Mutating a nanobody against Diphthamide biosynthesis protein 3

The target is Diphthamide biosynthesis protein 3: MSYDDVEIEDMEWNEELQAYTYPCPCGDLFQITKDDLKLGEEIARCPSCSLYITVIYNIEDFSDHNRNNKPLQPSNPQSLTVA

The starting binder is a nanobody, numbered sequentially along its chain: EVQLVESGGGLVQAGGSLRLSCAASGRTDSIISIGWFRQAPGKERTFVARIRWSSGATYYADSVKGRFTISRDNAKNTVYLQMNSLKPEDTAIYYCAALARLGDRTMYYYWGQGTQVTVSS

All structures and binding effects here are computed rather than measured.

The first mutant carries R52F, R105T and Y109D, and is likely a poorer binder than the starting design, our baseline. In the baseline, CDR2 residue Arg52 forms a salt bridge with target Asp4. In CDR3, Arg105 only grazes target Glu12, while Tyr109 hydrogen-bonds to target Tyr3 and lies against Pro23, Cys24 and Pro25. The mutant cannot be placed reliably on the target. Losing the salt bridge or the tyrosine ring could explain this, but the effects cannot be separated.

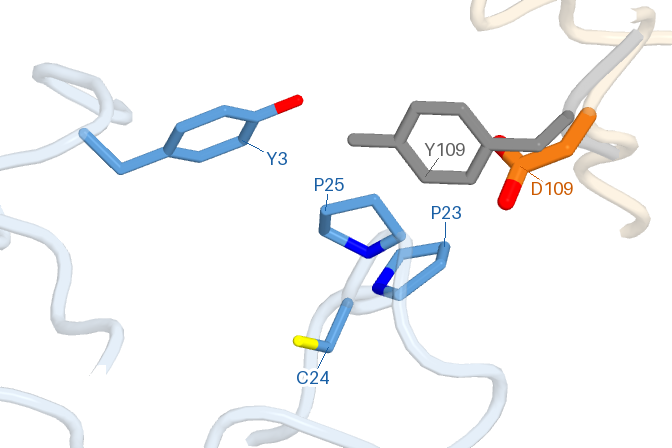
Y109D overlaid on the baseline pose near target Tyr3, Pro23, Cys24 and Pro25, with the old side chain gray, the new one orange and target residues blue. These views use one predicted model apiece and draw its polar contacts as dashes; the description keeps to bonds found in a majority of the models.

With R50T, Y59G and L99R, the nanobody is predicted to bind more weakly than the baseline. In CDR2, Arg50 hydrogen-bonds to target Tyr3 and pairs with the charge of Asp4, while Tyr59 runs along target Tyr3 to Asp5 and hydrogen-bonds to the Asp5 backbone. Leu99 in CDR3 rests on target Tyr22 and Pro23. No dependable binding mode emerges, perhaps because glycine strips away a broad contact surface or because arginine brings charge to a nonpolar patch.

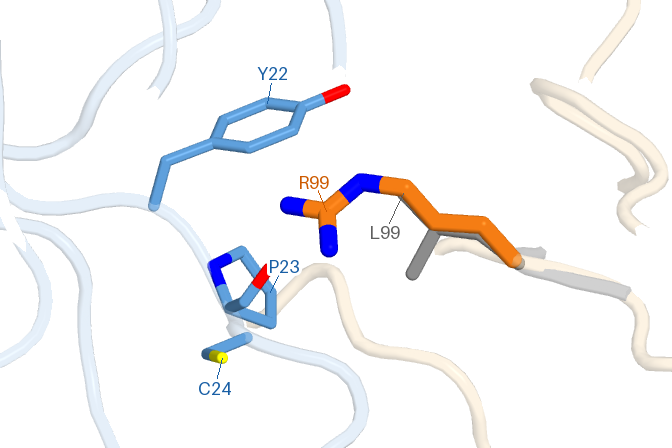
L99R overlaid on the baseline pose, with target Tyr22, Pro23 and Cys24.

Combining I32R, M107E and Y109D produces looser predicted binding than the baseline. Ile32 in CDR1 only brushes target Tyr22, whereas Met107 in CDR3 sits against both Tyr22 and Pro23. The mutant's position is uncertain, but it swaps two uncharged packing residues for carboxylates. These are costly to bury against rings, and an already acidic target may repel them.

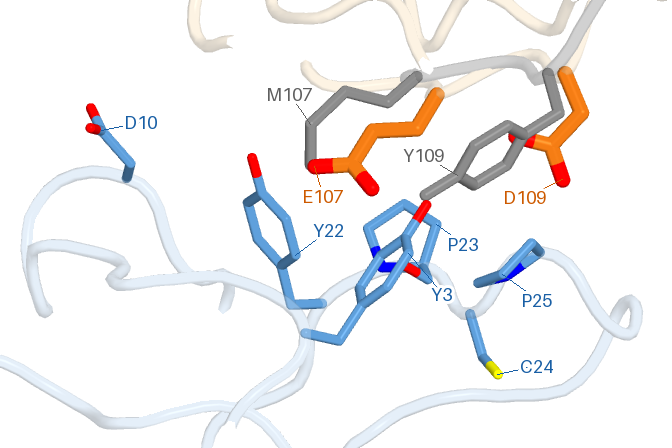
Y109D and M107E overlaid on the baseline pose, with target Tyr3, Asp10 and Tyr22 to Pro25.

Checked in silico, Y59F with M107Q and Y109I looks like a downgrade. Binder position 59 keeps its ring but loses its hydroxyl, position 107 becomes polar beside target Tyr22 and Pro23, and position 109 gives up the tyrosine that bonds to target Tyr3. The charge is unchanged, yet no convincing complex forms, and any of these mutations could be responsible.

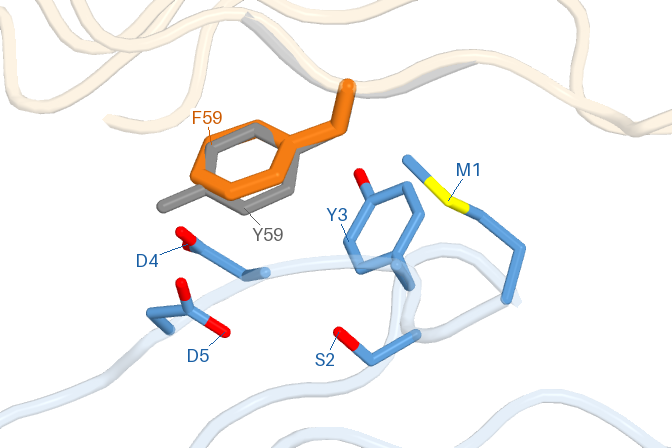
Y59F overlaid on the baseline pose, with target Met1 to Asp5.

L99S alone likely makes a poorer binder than the baseline. The binder's leucine offers a branched hydrocarbon surface to the rings of target Tyr22 and Pro23, and with serine the nanobody has no well-defined placement. A single mutation allows a cleaner inference: serine is probably too short and too polar to cover this patch.

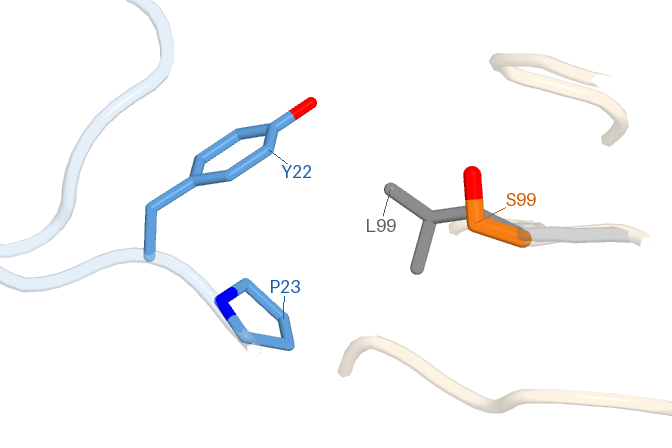
L99S overlaid on the baseline pose, with target Tyr22 and Pro23.

The I32V mutant is predicted to bind about as strongly as the baseline. Valine is one carbon smaller than isoleucine, and both make only glancing contact with target Tyr22. Trimming a side chain at the edge of the interface appears to matter little, and the mutation is not carried forward.

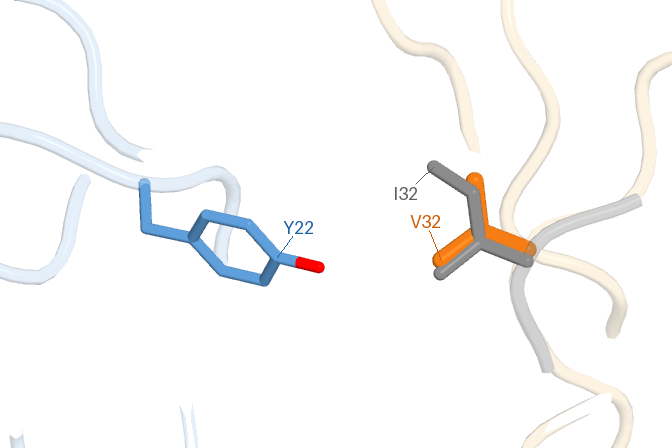
I32V beside target Tyr22.

Compared with the baseline, Y59F, R105S and Y109Q together produce looser computed binding. The mutant has no trustworthy pose, so we can reason only from what is removed. Binder Arg105 has little contact to lose, but Tyr59 and Tyr109 both pack and hydrogen-bond. Glutamine can still form hydrogen bonds, though it lacks a broad ring to lay over target Pro23 to Pro25.

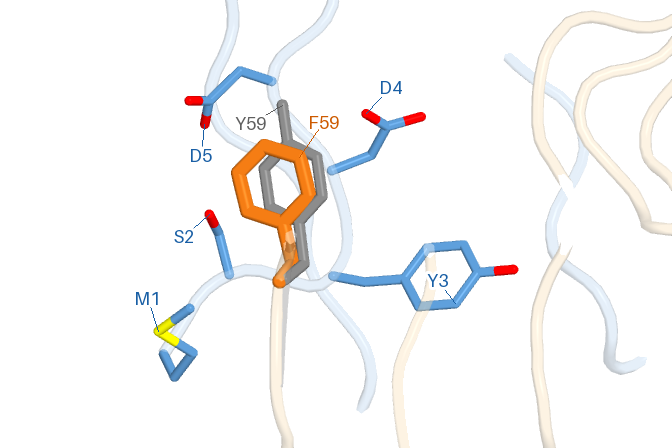
Y59F superimposed on the baseline pose, alongside target Met1 to Asp5.

L99D looks like a downgrade in silico. Aspartate is roughly leucine's shape, but it offers a strongly hydrated charge where the binder meets target Tyr22 and Pro23, and the complex becomes uncertain. Together with the serine result, this suggests that position 99 needs a nonpolar surface.

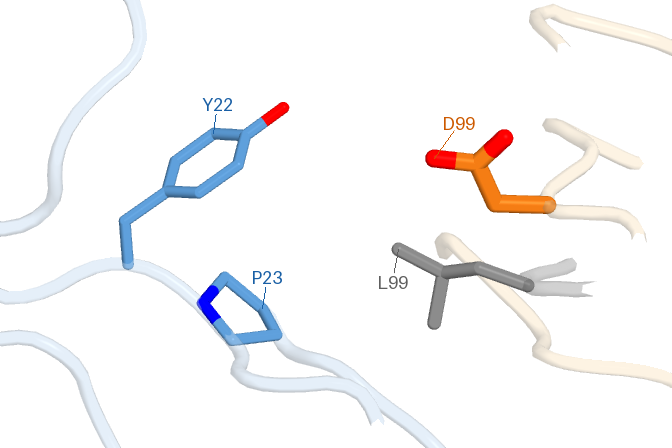
L99D with target Tyr22 and Pro23.

The mutant with Y59W, L99D and Y109Q is likely a poorer binder than the baseline. It enlarges the binder ring beside target Tyr3 to Asp5 and replaces the leucine and tyrosine that cover target Tyr22 to Pro25, leaving no reliable pose. Because L99D is unfavorable alone, this outcome says little about either companion mutation.

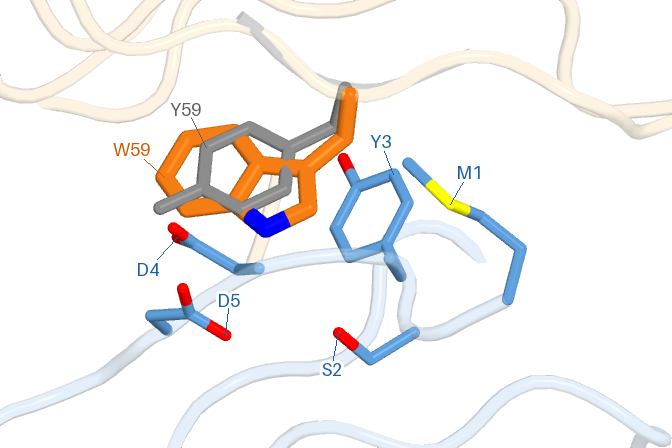
Y59W overlaid on the baseline pose, with target Met1 to Asp5.

With Y109L alone, the nanobody is expected to bind more weakly than the baseline. Leucine is hydrophobic, but it has neither a flat ring for target Pro23, Cys24 and Pro25 nor a hydroxyl to offer target Tyr3, and the mutant's placement is unresolved. Hydrophobicity alone seems insufficient here, although the result cannot tell us whether the ring or the hydrogen bond matters more.

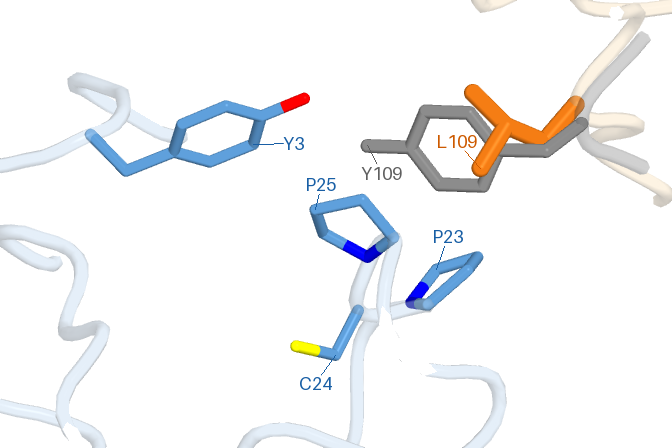
Y109L with target Tyr3, Pro23, Cys24 and Pro25.

R50W, Y59L and R105K together give looser predicted binding than the baseline. Lysine preserves the charge at peripheral binder position 105, so suspicion falls on CDR2. Tryptophan at 50 may crowd target Tyr3, and leucine at 59 may cover less of target Tyr3 to Asp5 than a ring does. Without a credible pose, both ideas remain tentative.

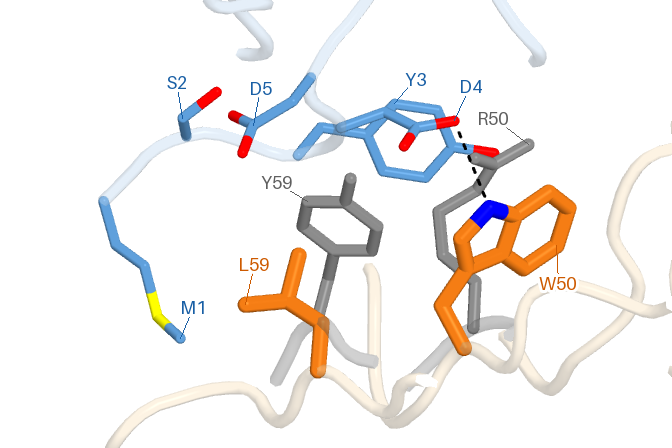
Y59L and R50W with target Met1 to Asp5.

Checked in silico, I32Q with R50N and R105F looks like a large upgrade, and this mutant becomes the baseline. Binder Asn50 gives up arginine's salt bridge with target Asp4, but stays against target Tyr3 and now hydrogen-bonds to its backbone. Binder Gln32 only skims target Asp10 and Tyr22, and Phe105 makes no lasting contact with the target.

New contacts also appear elsewhere. Framework residue Phe47 reaches target Leu51, and binder Tyr59 adds packing against target Ser2 and further hydrogen bonding to Asp5. One plausible reading is that the compact asparagine lets the target's N-terminal segment settle more closely against the nanobody. The three mutations arrive together, however, so none can take sole credit.

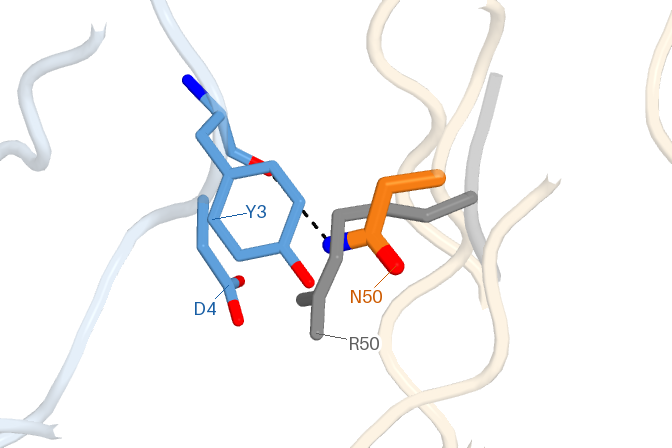
R50N with target Tyr3 and Asp4.

Y59W on this background is likely a better binder than the baseline, and it is carried forward. Tryptophan lies along the same target residues as tyrosine, Ser2 to Asp5, but loses the hydrogen bonding to Asp5. Its larger ring system presumably more than repays that loss through packing. The same mutation appeared earlier in a weaker mutant alongside L99D and Y109Q, a reminder that a substitution cannot be judged by the company it keeps.

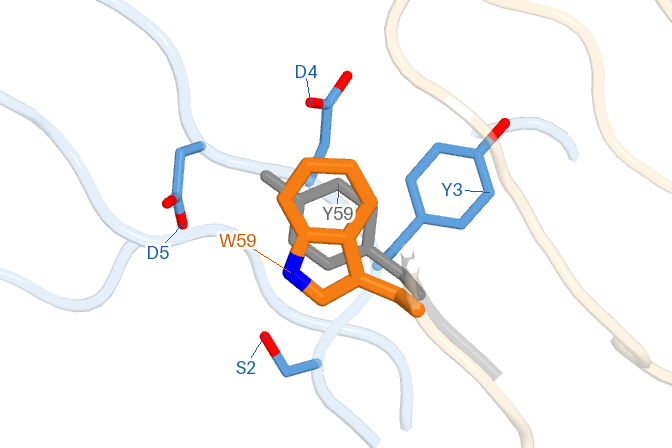
Y59W with target Ser2, Tyr3, Asp4 and Asp5.

The F105R mutant is predicted to bind about as strongly as the baseline, so Phe105 stays. The restored arginine makes only fleeting contact with target Met11 and Glu12, where phenylalanine has no steady partner. Since this reversion costs nothing evident, the earlier large gain probably comes from R50N, I32Q or both.

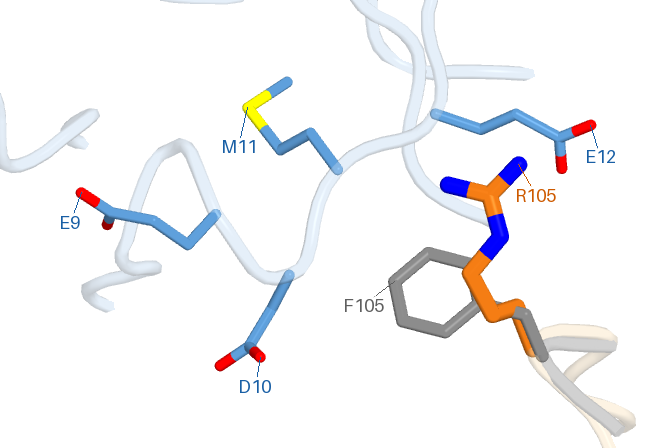
F105R with target Glu9, Asp10, Met11 and Glu12.

F105I, compared with the baseline, produces roughly equivalent computed binding and is not kept. Neither side chain holds a persistent contact with the target. Aromatic, aliphatic and positively charged residues thus fare alike at binder position 105, as expected for a site outside the core interface.

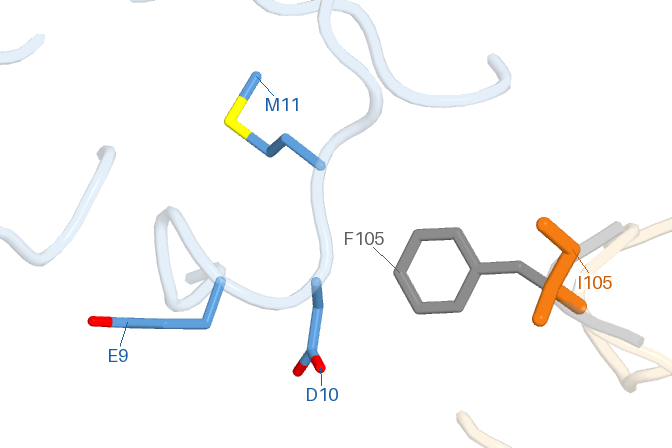
F105I with target Glu9, Asp10 and Met11.

R52N with F105G and Y109T looks like a large downgrade in silico. In the baseline, binder Arg52 forms a salt bridge with target Asp4 and hydrogen-bonds to target Tyr22 and the Asp5 backbone. Binder Tyr109 covers target Pro23 to Pro25 and hydrogen-bonds to target Tyr3 and the Pro23 backbone. Each therefore links the two main stretches of the site. Asparagine and threonine are probably too short to do so, and glycine may loosen CDR3. The mutant has no dependable pose, and the damage cannot be assigned to one mutation.

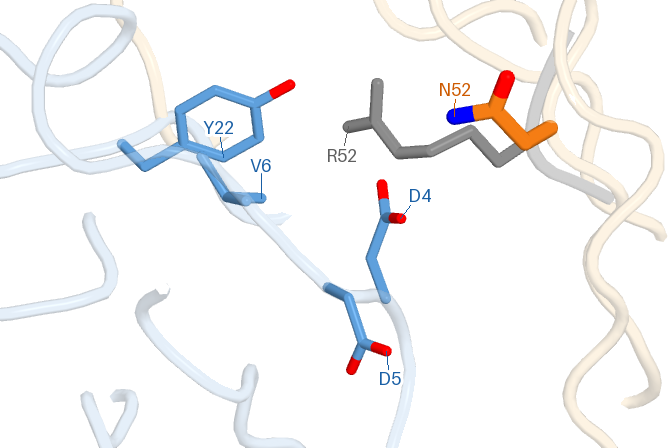
R52N overlaid on the baseline pose, with target Asp4, Asp5, Val6 and Tyr22.

The best design overall carries I32Q, R50N, Y59W and R105F. It is predicted to bind far better than the start, with a confidently modelled interface.

Its sequence is: EVQLVESGGGLVQAGGSLRLSCAASGRTDSIQSIGWFRQAPGKERTFVANIRWSSGATWYADSVKGRFTISRDNAKNTVYLQMNSLKPEDTAIYYCAALARLGDFTMYYYWGQGTQVTVSS

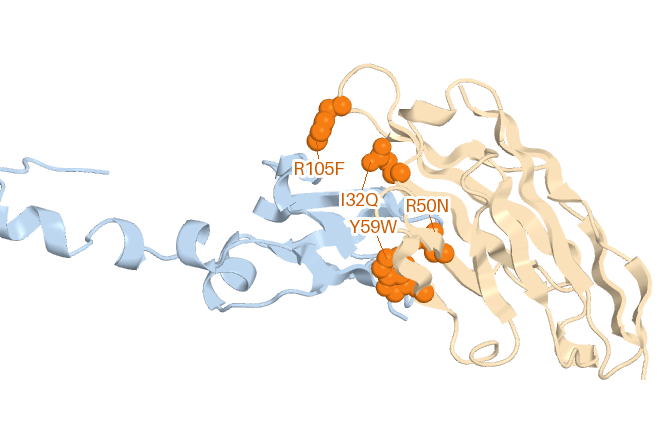
The whole final complex, with the target pale blue, the binder pale orange and the side chains that differ from the start as orange spheres.

The predictions favor a binder that holds two stretches of this target at once, Met1 to Asp5 and Tyr22 to Pro25. For the first, they favor a large aromatic residue at binder position 59, with tryptophan ahead of tyrosine. The best designs pair it with a compact Asn50 that bonds to the backbone of target Tyr3, although that mutation is never tested alone. They also retain positive charges opposite the target's acids: in the final model, binder Arg52 meets target Asp4 and binder Arg101 meets target Asp10.

For the second stretch, the predictions favor nonpolar and aromatic side chains in CDR3. Single mutations support Leu99 and Tyr109, while the case for Met107 rests on its contacts and on combined mutants. The unmutated framework completes the modelled surface, with Phe37 against target Tyr3 and Pro25, Phe47 against target Met1, Tyr3 and Leu51, Ala61 against target Met1, and Trp111 against target Pro25.

Binder position 105 tolerates varied chemistry, and position 32 accepts at least a small trim. The changes to avoid, on these predictions, are small polar or charged residues at 99 and replacement of the tyrosine at 109. With less certainty, they also argue against polar residues at 107, nonaromatic residues at 59 and the loss of Arg52.